Biochemist: The site includes the serine that normally carries the phosphopantetheine arm of an acyl carrier protein, here one from Flavobacteriaceae.

The target sequence is MKEQLIAIVKEALELENENVSLTDHLSSYESWDSLGRLSLMALIDESFDIQLSDEEFNSFETIEDLHKALVAKKQ

The starting nanobody is QVQLQESGGGLVQAGGSLRLSCVASGRGSIAVLRVWFRQAPGKERKFVAAILGRYTSYAESVKGRFTISRDNAKNTVHLQMNSLKPEDTAVYYCHSREFFSGEHYWGKGTQVTVSS

Here is the predicted structure of the unmutated complex.
Amino acid sequence: MKEQLIAIVKEALELENENVSLTDHLSSYESWDSLGRLSLMALIDESFDIQLSDEEFNSFETIEDLHKALVAKKQ
Amino acid sequence: QVQLQESGGGLVQAGGSLRLSCVASGRGSIAVLRVWFRQAPGKERKFVAAILGRYTSYAESVKGRFTISRDNAKNTVHLQMNSLKPEDTAVYYCHSREFFSGEHYWGKGTQVTVSS
Repeated sequence: MKEQLIAIVKEALELENENVSLTDHLSSYESWDSLGRLSLMALIDESFDIQLSDEEFNSFETIEDLHKALVAKKQ
Repeated sequence: QVQLQESGGGLVQAGGSLRLSCVASGRGSIAVLRVWFRQAPGKERKFVAAILGRYTSYAESVKGRFTISRDNAKNTVHLQMNSLKPEDTAVYYCHSREFFSGEHYWGKGTQVTVSS
């Protein structure tokens, strides 16, 4: 899950040529705007069959926060 | 190859409505992001609305007035524009991004002119 999530984040936020860590803050990316957030939510839905609410999604500061939420929902 | 073609632009009075369409020739994939941008003369191209799967997003300046929708059977995306204002005057561009393939496509644009 971690590696697939990192790939999805890189794709949605156009970070293919950058090092991406679970501890990175999402708001530090210039691509973290309404379009980037929409892309990420849609790719998570498609890849993991998990539908995050807008409230949940906006609460995440790091990629690790997102990963923990996905793990919790797949139990 | 995928080609995008916009239609539905024109001249309309303030308070009026227009419906833009963007037809993609060829195939779609499950991860095809469709976006409307607009560009007024002398200004940068700006985001208007996007749709991907069940998810939509809008620029604050159009929220509540514009609605993006998709007809998968016709491979077409629509932008319903209501309560039009003179500041909505621009060339509207359809954009498509296919995730993981790296493919990006742009239409040639359609002019929308809103008179006061």

Structural biologist: That serine is the target's S34, on a helical face mixing hydrophobic and acidic residues. The structures and the changes in binding are all predictions, with nothing measured. Numbering runs sequentially along each chain, and mutations are always in the binder.

Biochemist: What about Y to R at position 55 with F to L at position 99?

Structural biologist: Y55, in CDR2, lies against target L38, M41, A42 and D45, hydrogen bonding to D45. F99, in CDR3, touches target E11, S39 and L43. The pair is expected to hurt. R55 forms a salt bridge with D45, but L99 keeps only L43, so lost packing may outweigh the new charge pair.

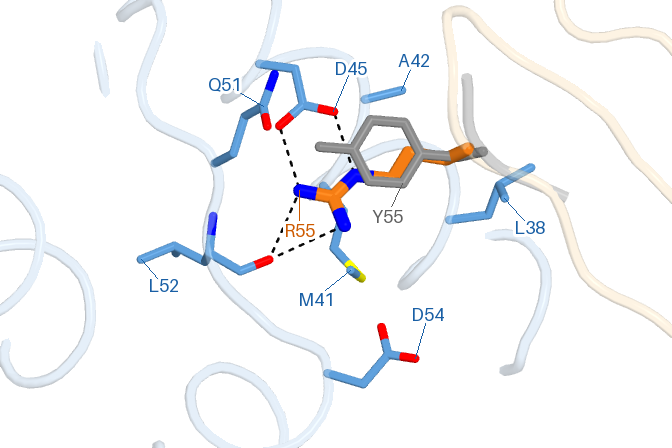
Y to R at position 55 near target L38, M41, A42 and D45, with the old side chain gray, the new orange and the target blue. The close-ups each come from a single predicted structure, whose polar contacts are dashed; the description keeps to bonds found in a majority of the models.

Biochemist: And L to G at position 33 with L to Q at position 52?

Structural biologist: L33, in CDR1, rests on target L35, and L52, in CDR2, on target L38 and A42. This is expected to hurt badly. No reliable pose emerges, perhaps because two hydrophobic supports go at once.

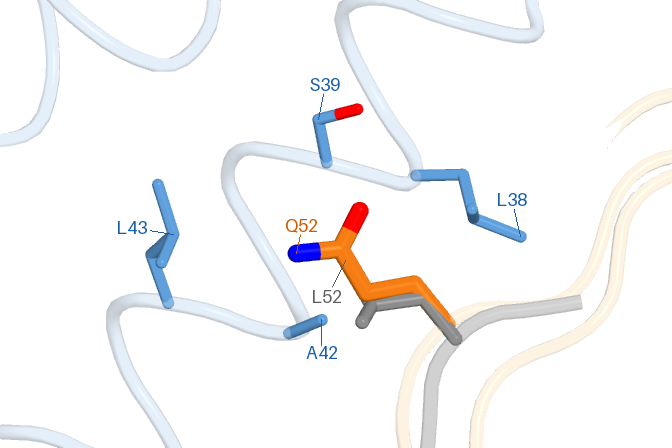
L to Q at position 52 near target L38, S39, A42 and L43.

Biochemist: Suppose L to W at position 52 comes with Y to L at position 55.

Structural biologist: Both original residues cover target L38 and A42, and Y55 also meets M41 and D45. I expect this to hurt. W52 reaches target E46 but leaves L38, L55 keeps only L38 and M41, and binder R54 loses its salt bridge to D45. Releasing that aspartate may be the cost.

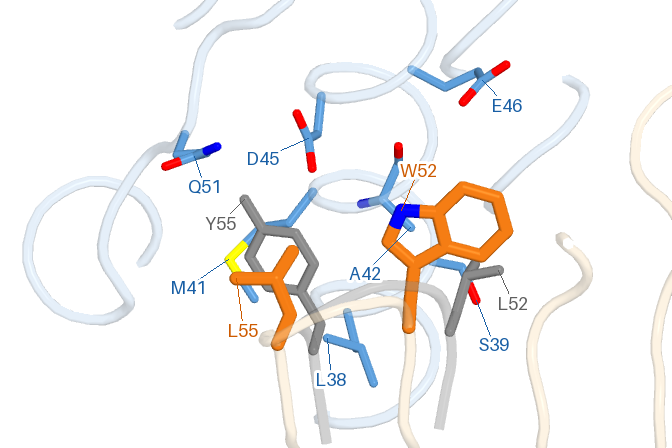
L to W at position 52 and Y to L at position 55 near target L38, M41, A42, D45 and E46.

Biochemist: What does I to R at position 30 do?

Structural biologist: I30, in CDR1, has no lasting contact with the target. The mutation is expected to make little difference. The arginine finds no steady partner either, and the parent sequence stays.

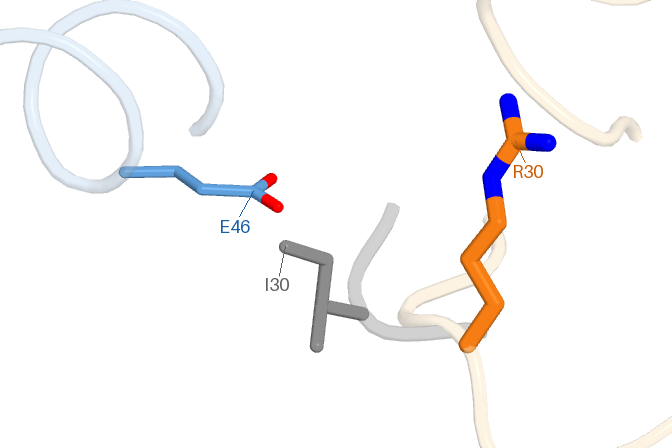
I to R at position 30, with target E46.

Biochemist: How about A to M at position 50 and R to M at position 97?

Structural biologist: A50, in CDR2, only grazes target L35 and L38. R97, in CDR3, forms salt bridges with target E11 and E14 and hydrogen bonds to the E11 backbone. Together they are expected to hurt greatly, and the model cannot place the binder with confidence. Lost charge pairing is a plausible cause, though crowding at 50 could contribute.

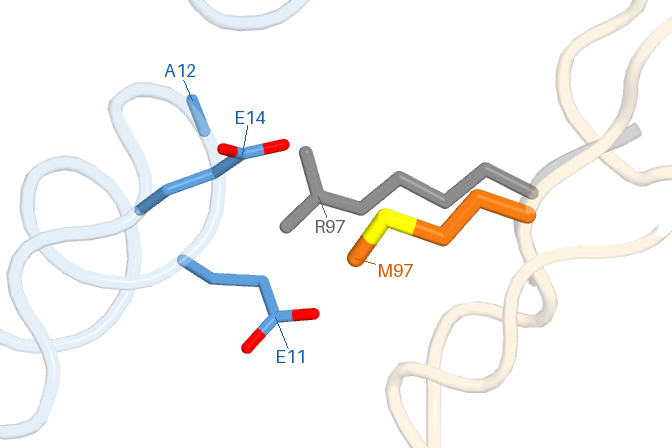
R to M at position 97, overlaid on the parent's pose, near target E11, A12 and E14.

Biochemist: Take A to I at position 31 with F to M at position 99.

Structural biologist: A31, in CDR1, makes no steady contact, while F99 touches target E11, S39 and L43. These are expected to help, and the variant becomes the parent sequence. I31 reaches target E46, M99 keeps E11 and L43, and binder F100 gains L43. The added packing probably matters, but neither mutation can take sole credit.

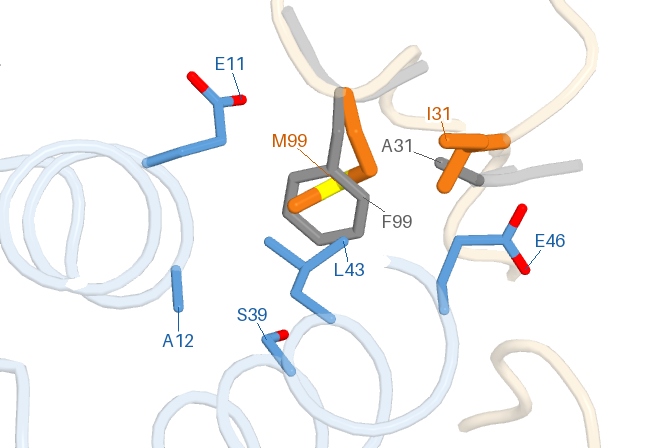
A to I at position 31 and F to M at position 99 near target E11, L43 and E46.

Biochemist: What of I to Q at position 31 with R to N at position 97?

Structural biologist: I31 leans on target E46, and R97 now pairs with target E16 as well as E11 and E14. The change is expected to hurt. Q31 moves to target L43, and N97 merely brushes E11 and E14. Asparagine, short and neutral, seems a poor partner for that acidic cluster.

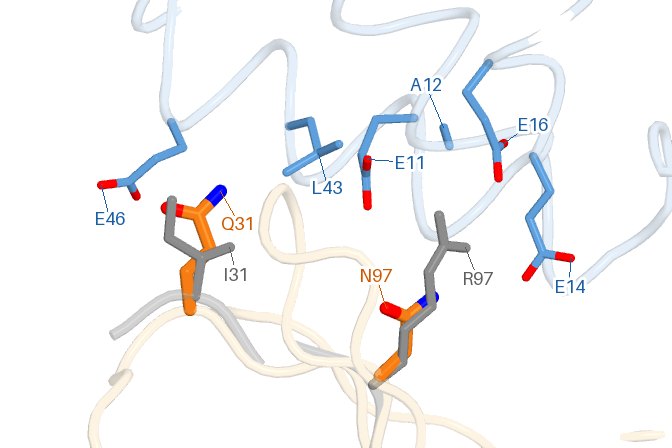
I to Q at position 31 and R to N at position 97 near target E11, E14, E16, L43 and E46.

Biochemist: And Y to E at position 55 alone?

Structural biologist: The tyrosine spans target L38, M41 and A42 and hydrogen bonds to D45. Replacing it this way is expected to hurt severely, with no dependable pose. Glutamate would presumably uncover the hydrophobic patch and repel D45.

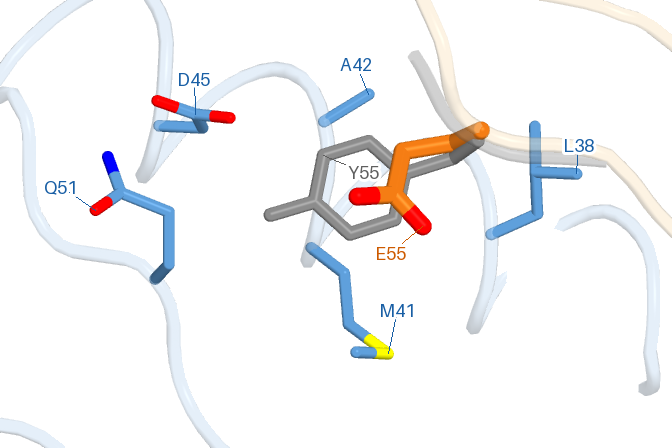
Y to E at position 55, overlaid on the parent's pose, near target L38, M41, A42 and D45.

Biochemist: Consider V to L at position 35 with F to T at position 100.

Structural biologist: V35, in CDR1, hardly reaches target L35. F100, in CDR3, sits against target E11 and L43, with a backbone hydrogen bond to E11. I expect these to hurt a great deal. The new leucine does meet target L35, but T100 scarcely touches E11, and binder R97 loses its bridges to E11 and E16. The ring may help hold CDR3 in place.

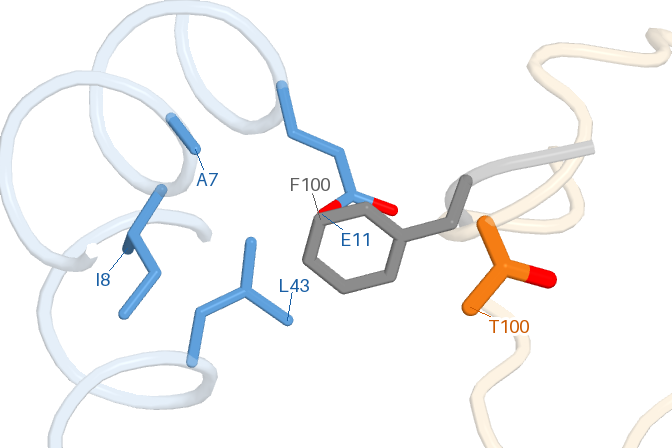
F to T at position 100 near target A7, I8, E11 and L43.

Biochemist: What happens with G to L at position 53?

Structural biologist: G53, in CDR2, has no stable contact with the target. Leucine is expected to help and joins the parent sequence. It settles against target A42 and E46, apparently covering surface that glycine leaves open.

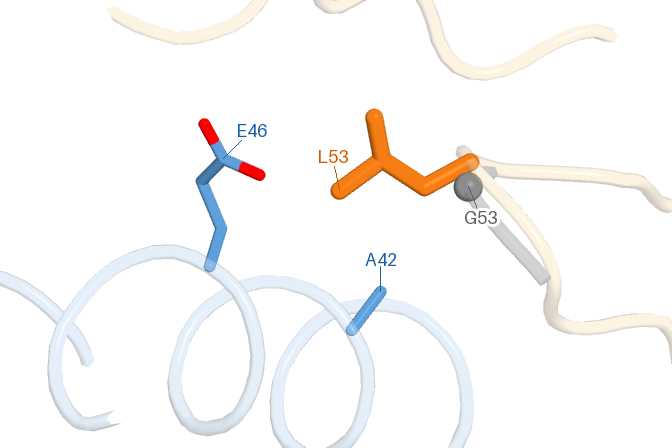
G to L at position 53 near target A42 and E46.

Biochemist: Now I to R at position 30, S to T at position 57 and E to L at position 103?

Structural biologist: S57, in CDR2, touches target L38, while I30 and CDR3's E103 have no steady partners. The combination is expected to help, so all three enter the parent sequence. R30 now forms a salt bridge with target E46, T57 touches both S34 and L38, and L103 stays off the interface. Arginine alone was neutral earlier, so any benefit from it may depend on its surroundings.

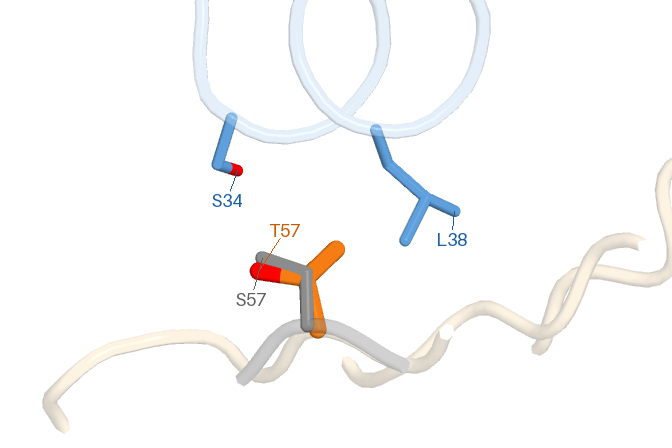
S to T at position 57 near target S34 and L38.

Biochemist: What about H to R at position 104?

Structural biologist: H104, in CDR3, holds no lasting contact. Predicted binding is essentially unchanged, so the mutation is not kept. R104 does form a salt bridge with target E14, but binder R97 already pairs with that glutamate, which may limit the gain.

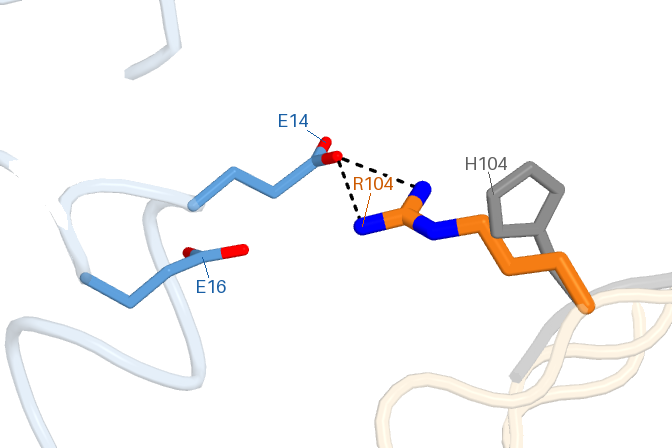
H to R at position 104 near target E14 and E16.

Biochemist: And R to K at position 54 with F to Y at position 100?

Structural biologist: R54, in CDR2, pairs with target D45 and touches Q51, while F100 lies on target E11 and L43. This is expected neither to help nor to hurt, and the parent sequence stands. K54 keeps the salt bridge without Q51, and Y100 keeps the same contacts. Preserving the charge and the ring seems sufficient.

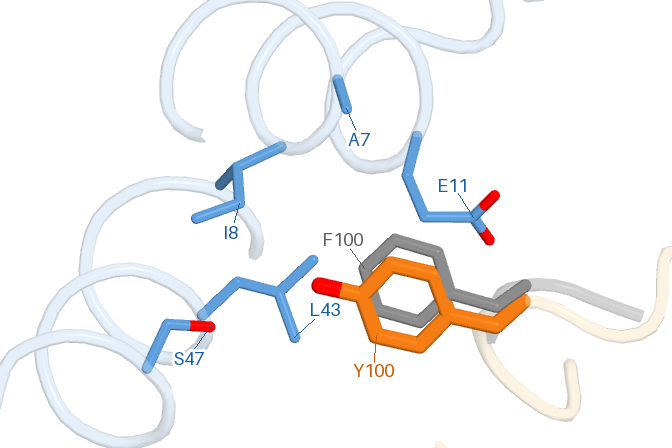
F to Y at position 100 near target E11 and L43.

Biochemist: Suppose we have L to V at position 53, R to H at position 54 and M to E at position 99.

Structural biologist: L53 covers target A42 and E46, R54 pairs with D45, and M99 touches E11 and L43. The set is expected to hurt heavily. The pose shifts: V53 and H54 hydrogen bond to target D45, but the salt bridge goes, and E99 lands near target E46. Repulsion there may contribute, as may the lost contacts of binder L33 with L35 and Y55 with L38.

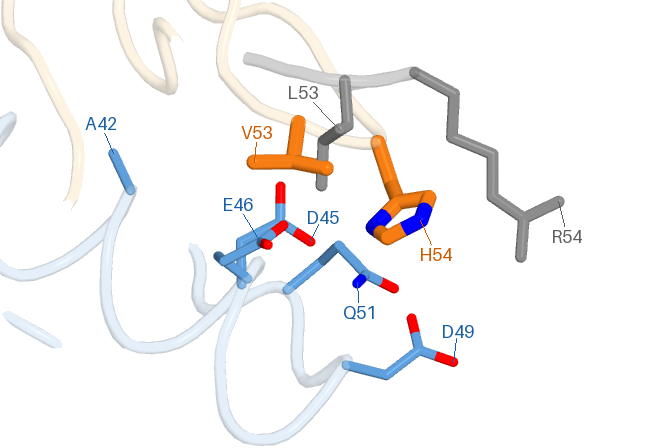
L to V at position 53 and R to H at position 54, with the old binder overlaid on the new pose, near target D45, E46, D49 and Q51.

Biochemist: How do A to V at position 50, R to L at position 54 and R to Y at position 97 fare?

Structural biologist: A50 skims target L35 and L38, R54 pairs with D45, and R97 with E11, E14 and E16. They are expected to hurt sharply, leaving no trustworthy pose. Losing positive charge at both acidic patches is the likeliest explanation.

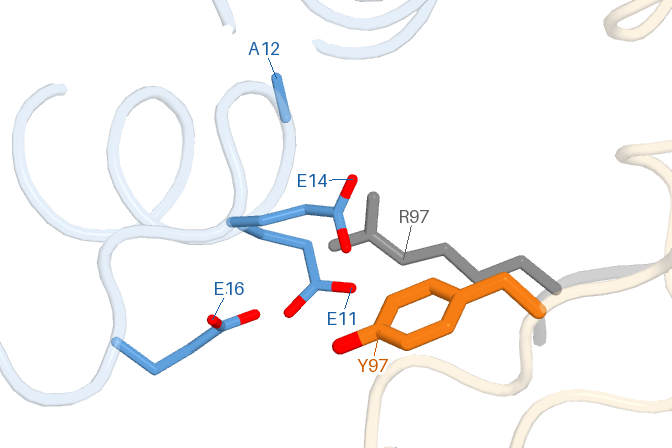
R to Y at position 97, overlaid on the parent's pose, near target E11, E14 and E16.

Biochemist: And I to A at position 31, T to S at position 57 and M to F at position 99?

Structural biologist: I31 touches target E46, T57 meets S34 and L38, and M99 meets E11 and L43. Restoring these starting residues is expected to hurt greatly. F99 regains target S39, but A31 loses E46, S57 loses S34, and binder R30's salt bridge disappears. That suggests I31 may help position R30, though no variant isolates this.

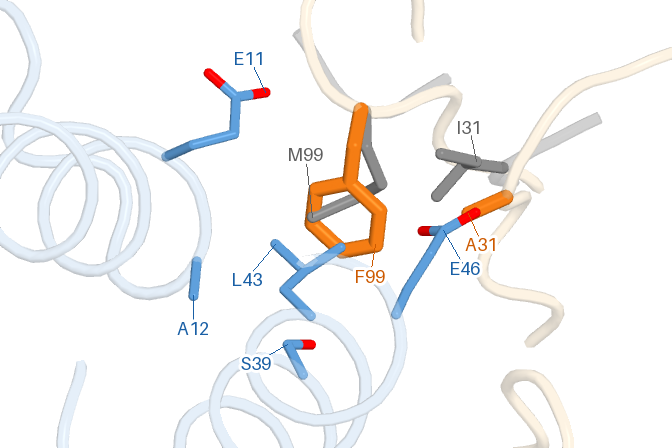
I to A at position 31 and M to F at position 99 near target E11, S39, L43 and E46.

Biochemist: Which design is best overall?

Structural biologist: The parent sequence carrying R30, I31, L53, T57, M99 and L103. It is predicted to bind far better than the start, with a confidently modelled interface.

Its sequence is QVQLQESGGGLVQAGGSLRLSCVASGRGSRIVLRVWFRQAPGKERKFVAAILLRYTTYAESVKGRFTISRDNAKNTVHLQMNSLKPEDTAVYYCHSREMFSGLHYWGKGTQVTVSS

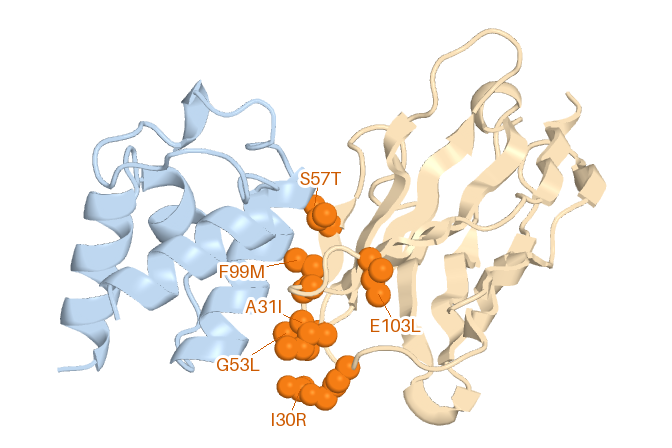
The final complex, with the target pale blue, the binder pale orange and side chains that differ from the start as orange spheres.

Biochemist: So what does this target want from a binder?

Structural biologist: The predictions favor hydrophobic packing flanked by positive charge. Binder L33, L52 and Y55 cover target L35, L38, M41 and A42, with the tyrosine also hydrogen bonding to D45. Leucine at 53 extends that cover to target E46, where binder R30 and I31 also sit, and T57 reaches target S34. Methionine at 99 and an aromatic ring at 100 suit target E11 and L43. Arginine at 97 serves target E11, E14 and E16, and arginine or lysine at 54 serves D45.

The predictions argue against glutamate at 55, and less directly against an acid at 99, neutral residues at 54 or 97, and stripping the hydrophobic side chains from 33, 52 or 100. An extra salt bridge does not by itself guarantee a predicted gain.